Scientist: The target is a YdhG-like domain-containing protein from Bacteroidota: MSRQEIDNFYLNLSEPNRGCMLSLRSILSNCHPDITQEWKYRLPFFYLKGKMFCYLWMDKKTTHPYIGFTDGGQMEHPSLIQGDRKRMKILLIDPNNDIPLNLLKKVLNEALALRS

The starting nanobody, numbered sequentially like the target, is: EVQLLESGGGLVQPGGSLRLSCAASGFTVGDYPMSWVRQAPGKGPEWVSGIHPDIDPTYYADSVQGRFTISRDNSKNTLYLQMNSLRAEDTAVYYCARNLDTDTSDSDDNIPYDSRGQGTLVTVSS

Folding the sequences together gives this model.
Amino acid sequence: MSRQEIDNFYLNLSEPNRGCMLSLRSILSNCHPDITQEWKYRLPFFYLKGKMFCYLWMDKKTTHPYIGFTDGGQMEHPSLIQGDRKRMKILLIDPNNDIPLNLLKKVLNEALALRS
Amino acid sequence: EVQLLESGGGLVQPGGSLRLSCAASGFTVGDYPMSWVRQAPGKGPEWVSGIHPDIDPTYYADSVQGRFTISRDNSKNTLYLQMNSLRAEDTAVYYCARNLDTDTSDSDDNIPYDSRGQGTLVTVSS
Repeated sequence: MSRQEIDNFYLNLSEPNRGCMLSLRSILSNCHPDITQEWKYRLPFFYLKGKMFCYLWMDKKTTHPYIGFTDGGQMEHPSLIQGDRKRMKILLIDPNNDIPLNLLKKVLNEALALRS
Repeated sequence: EVQLLESGGGLVQPGGSLRLSCAASGFTVGDYPMSWVRQAPGKGPEWVSGIHPDIDPTYYADSVQGRFTISRDNSKNTLYLQMNSLRAEDTAVYYCARNLDTDTSDSDDNIPYDSRGQGTLVTVSS
């Protein structure tokens, strides 16, 4: 495990995904004081109080960034997509637009509330 | 009653290919994170590859990235490892494992699991 592996993930992205993903990294790292960044399953994960909370990846079909929520099965926000996933849901982010901060805050607050 | 049975190992020359299979019973393979782990003679276990039901990409140790492909067939309740461009250092007993869903920080070399099979031997030799 290493910060270097996490940093390399972001540095190796091409635009427009790199800028979007770096902004998402900042938002997720700062949404709660007990968030830590971890390298799990060879992906950039965010843990809340030592437990998996969410991760960042790219959708295969669209190549768009997304946030995967570990507790997605307990979340009901209409913008979350389950697809074929058993327990997790994702929020897709179009990297060619501004990050929809109001939507993201609502989804993050729902996810954080499940952990309190 | 969880059982995992690995097969498909054998002797191959460097540069060759093998496909390993892992037949599962007692649980649905598509519901759990699954891994391939290998143990070379005289060495500790080494994590090779993983697949998670909720995470799109499959993932690999650096030593096998680009050469090995993990997959599953839920209709046969079976996990696979396609191994291409084999090297002598790939010689090991390969185990299929059902991972624990753990939040603890760990290295890829020490993945916790709650069950694994007896293994299948892969020997890469000229």

Colleague: Every structure and binding outcome here is a prediction, with no measurement behind it.

Scientist: Suppose the nanobody carries D106->T + I111->Q. Does it become a poorer binder?

Colleague: No, a far better one in prediction, and this variant becomes the current lead. Position 106 in CDR3 trades a salt bridge with target K40 for packing against target E38 and Y47, while Q111 grazes target K40 and Y41. A neutral residue may suit the acidic E38, but neither substitution is tested alone.

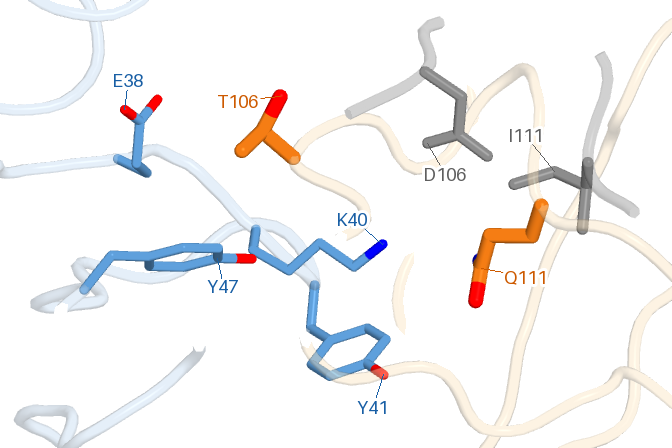
D106->T + I111->Q near target E38, K40, Y41 and Y47 (blue), with old side chains gray, new ones orange and the old binder overlaid on the new pose. Only one of the repeated predictions is pictured each time, with dashes for its possible hydrogen bonds; the text goes by what most predictions agree on, which may be fewer bonds.

Scientist: Does Y59->F + D103->I + T104->V raise, lower or preserve binding?

Colleague: It lowers predicted binding sharply. Position 103 loses its salt bridge with target R87 and backbone hydrogen bond with target M52. F59 keeps target Y41 but exchanges R42 for L43, and V104 makes no lasting contact.

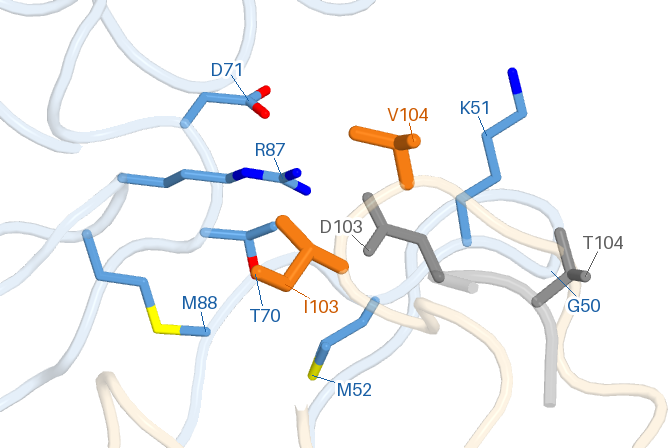
D103->I + T104->V near target K51, M52 and R87.

Scientist: Does D103->I alone make the association less stable?

Colleague: Yes, much less stable in the model. Isoleucine rests against target T70, R87 and M88, but the salt bridge and backbone bond disappear. Hydrophobic packing seems a poor replacement for those polar links.

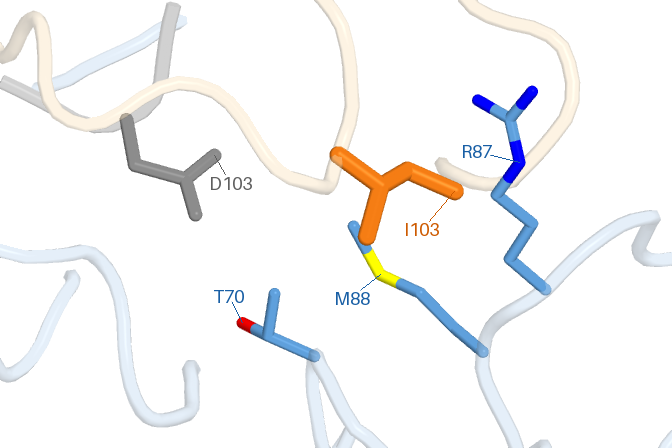
D103->I near target T70, R87 and M88, with the old binder overlaid on the new pose.

Scientist: What's P53->D + Y59->I likely to do to binding?

Colleague: It's expected to diminish it greatly. In CDR2, position 53 swaps packing against target K86 for a salt bridge with target R87, while I59 still meets target Y41 and R42. Losing proline's rigidity or tyrosine's broad ring may outweigh the new charge pair.

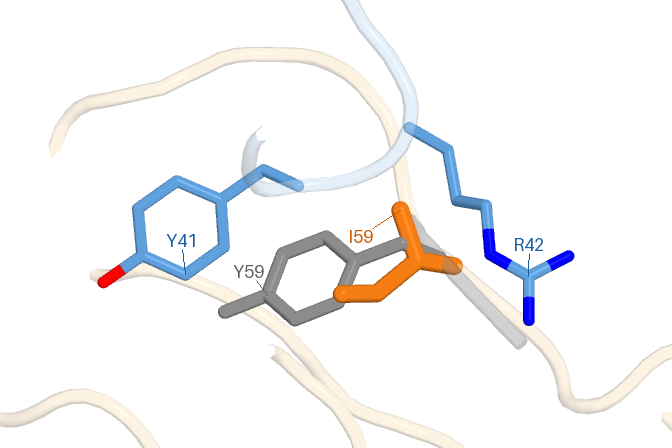
Y59->I beside target Y41 and R42.

Scientist: With Y59->L + D108->W, would it be a poorer binder?

Colleague: Yes, it's predicted to be poorer. L59 keeps the same partners. W108 lies against target Y41 but forfeits aspartate's salt bridge with target R42 and hydrogen bonds to the backbone of both residues, plausibly part of the cost.

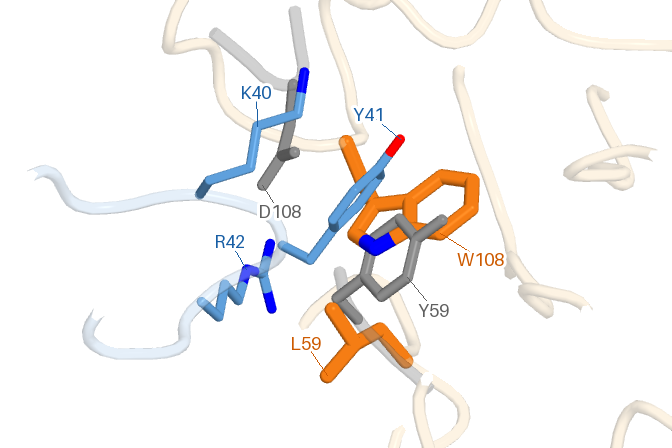
Y59->L + D108->W near target K40, Y41 and R42.

Scientist: Tell me whether D54->L + P57->I + Q111->E raises, lowers or preserves binding.

Colleague: It lowers computed binding greatly, and the variant cannot be placed reliably. In the current lead, D54 hydrogen-bonds to the backbone of target K86 and R87, and P57 sits against target L43 and W57. Leucine's side chain cannot form those bonds, though any of the substitutions could contribute.

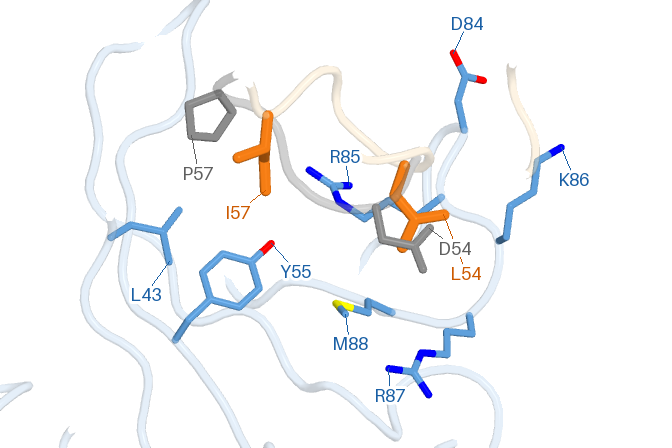
D54->L + P57->I overlaid on the earlier pose, near target L43, K86 and R87.

Scientist: Does D56->E + T106->D + S107->T destabilize the complex?

Colleague: Yes, modelled stability falls. E56 keeps a hydrogen bond to target Y66 and reaches target K60, but loses the salt bridge with target R85 and approaches the target's acidic D59. Position 106 gives up most of its packing, and 107 loses its backbone bond to target K40.

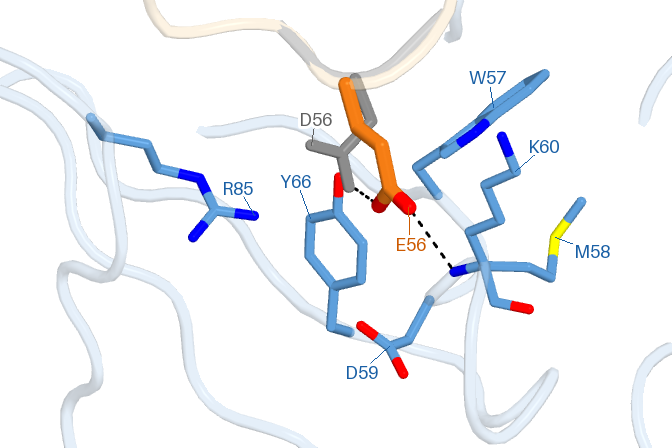
D56->E among target D59, K60, Y66 and R85.

Scientist: What's T102->D likely to do?

Colleague: Enhance binding, the prediction says, so this becomes the current lead. Either residue only brushes target M52, which explains little. Elsewhere, binder D54 and D108 gain salt bridges with target R87 and K40, respectively, suggesting an indirect benefit on this basic surface.

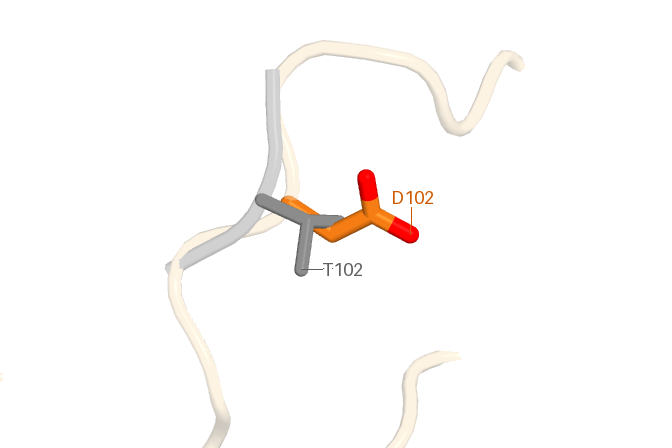
T102->D, with no target residue close enough to draw.

Scientist: Suppose D103->I + S107->E is present. Is the binder poorer?

Colleague: Yes, far poorer in the model. I103 touches target T70 instead of bonding to target M52 and R87. E107 lies against target K40 and Y47 without serine's backbone bond. D103->I is damaging alone, so the share due to E107 is unclear.

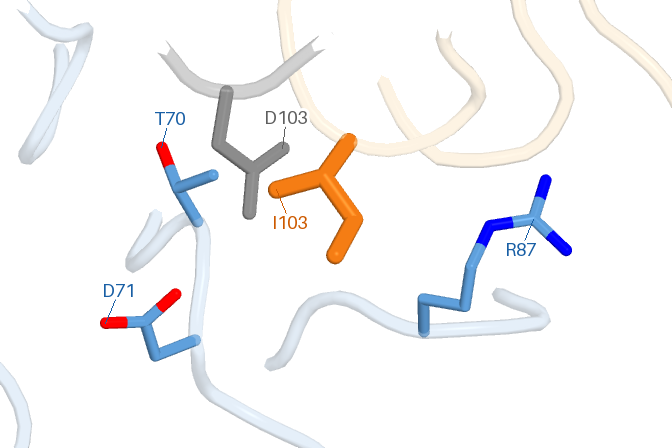
D103->I near target T70, D71 and R87, with the old binder overlaid on the new pose.

Scientist: Does binding rise, fall or hold with D31->N + P33->D + D109->E?

Colleague: Predicted binding rises, making this the current lead. In CDR1, N31 replaces a salt bridge to target K86 with a hydrogen bond, and D33 just reaches target Y41. E109 forms a salt bridge with target R42, where the shorter aspartate has no steady partner. Extra reach may help, but the credit cannot be divided.

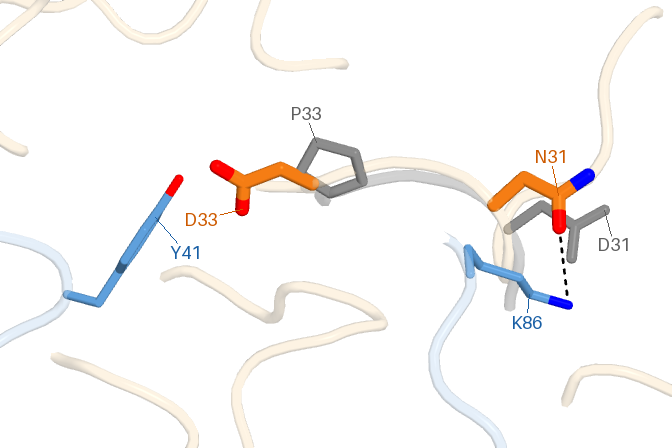
D31->N + P33->D near target Y41 and K86.

Scientist: Does D56->Y + T106->H make the association less stable?

Colleague: Yes, it's computed to be less stable. Y56 leans on target R85 and bonds to the backbone of target D84, but loses the R85 salt bridge and the bond to target Y66. H106 hydrogen-bonds to target E38 and still meets target Y47, so position 56 seems the likelier cause.

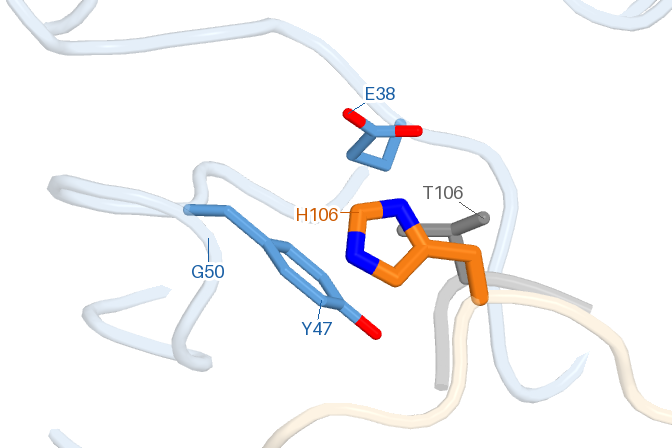
T106->H near target E38, Y47 and G50.

Scientist: What's T106->Y likely to do to binding?

Colleague: Likely nothing: predicted binding is about the same, and T106 stays. Both residues pack against target E38 and Y47, suggesting room for a larger side chain, although binder S107 loses its backbone bond to target K40.

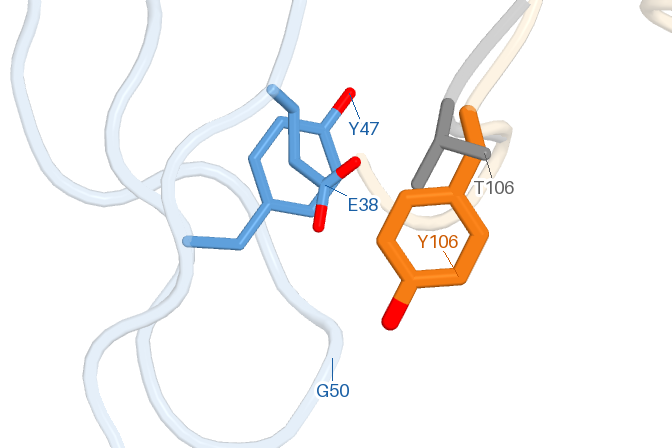
T106->Y near target E38, Y47 and G50.

Scientist: Would S107->F make it a poorer binder?

Colleague: Yes, a far poorer one by prediction. Packing against target K40 replaces the backbone bond, and binder D101 loses its salt bridge with that lysine. Since T106->Y sheds the same backbone bond harmlessly, the bulky ring may be disturbing the wider arrangement around K40.

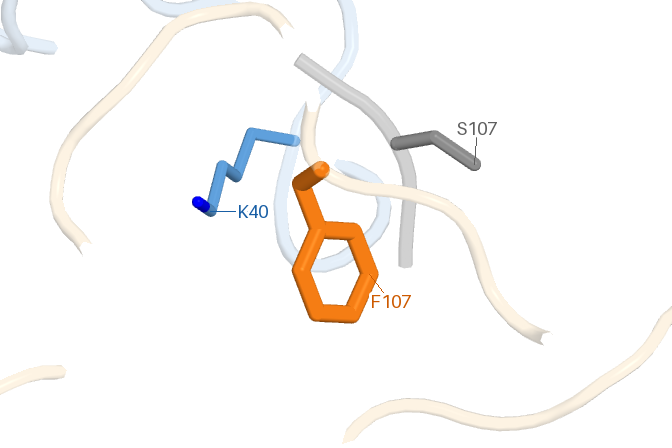
S107->F beside target K40.

Scientist: Does I55->L + D103->Y raise, lower or preserve binding?

Colleague: It lowers expected binding steeply, leaving no trustworthy pose to read. In the current lead, I55 nestles against target Y41, Y55 and M88, and D103 pairs with target R87. Altered shape, lost charge or both could be responsible.

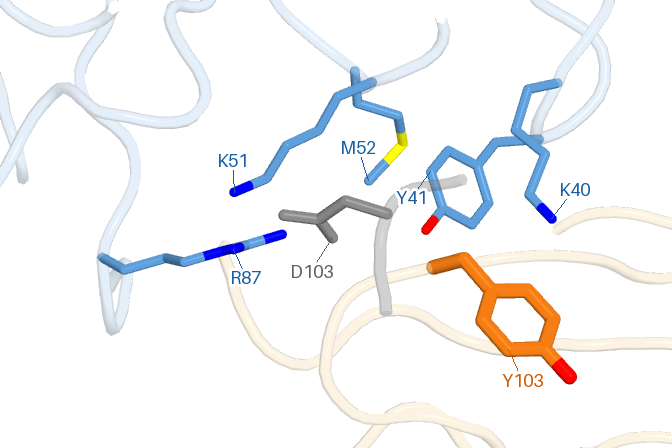
D103->Y overlaid on the earlier pose, near target K51, M52 and R87.

Scientist: Is the complex less stable with P57->A + Y59->V?

Colleague: Yes, according to the model. Alanine only skims target L43 and W57, where proline fits closely, while V59 retains target Y41 and R42. Binder D56 also loses its salt bridge with target R85, so the smaller residues may loosen CDR2.

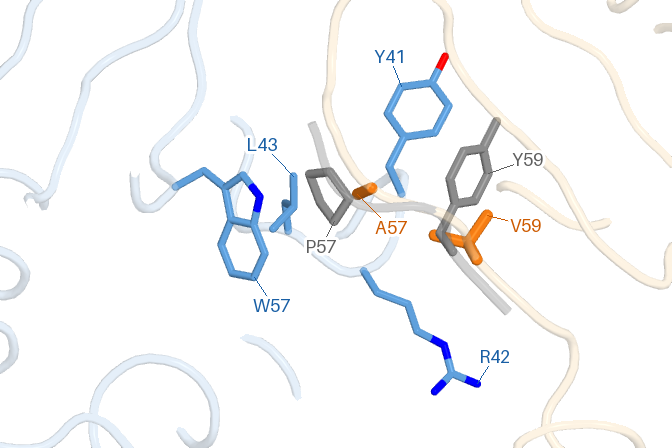
P57->A + Y59->V near target Y41, R42, L43 and W57.

Scientist: What's the likely effect of D54->E + D103->Q + S105->M?

Colleague: Diminished binding is predicted. E54 retains the hydrogen bonds to the target's K86–M88 backbone but loses the one to target Y55. Q103 keeps its backbone bond with target M52 but loses the salt bridge with target R87. M105 exchanges a backbone bond to target Y47 for packing. Any of these losses could matter.

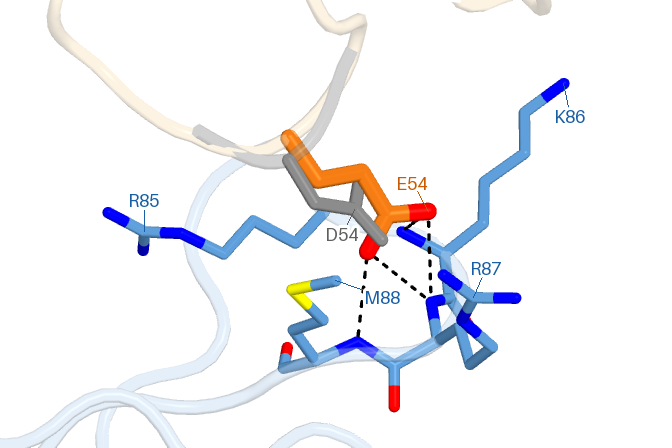
D54->E beside target R85, K86, R87 and M88.

Scientist: Which design is best overall?

Colleague: The one carrying D31->N + P33->D + T102->D + D106->T + D109->E + I111->Q. It has a confidently modelled interface and is predicted to bind far better than the start: EVQLLESGGGLVQPGGSLRLSCAASGFTVGNYDMSWVRQAPGKGPEWVSGIHPDIDPTYYADSVQGRFTISRDNSKNTLYLQMNSLRAEDTAVYYCARNLDDDTSTSDENQPYDSRGQGTLVTVSS

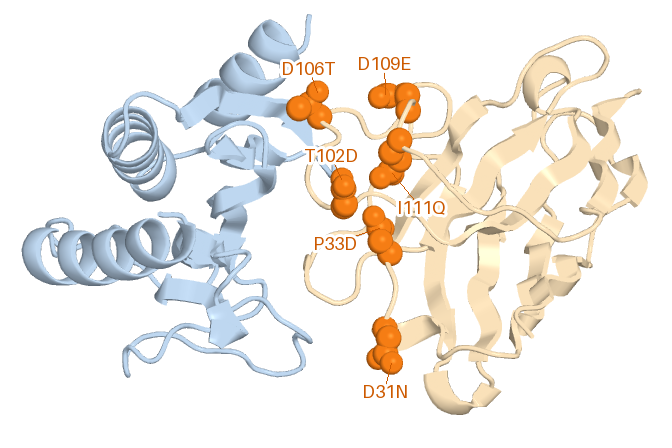
The final complex, with the target pale blue, the binder pale orange and side chains differing from the start as orange spheres.

Scientist: So what does this target want from a binder?

Colleague: The predictions favor well-placed acidic side chains facing two basic patches. At the target's R85–M88 loop, binder D54 bonds to the backbone while D56 and D103 form salt bridges. At target K40 and R42, binder D101, D108 and E109 supply the charge. Binder I55, P57 and Y59 add hydrophobic and aromatic packing around target Y41, L43 and W57, and a neutral threonine or tyrosine at 106 suits target E38 and Y47.

The clearest things to avoid in the binder are isoleucine at 103 and phenylalanine at 107. The predictions also favor leaving CDR2 intact, though that evidence comes entirely from combined substitutions.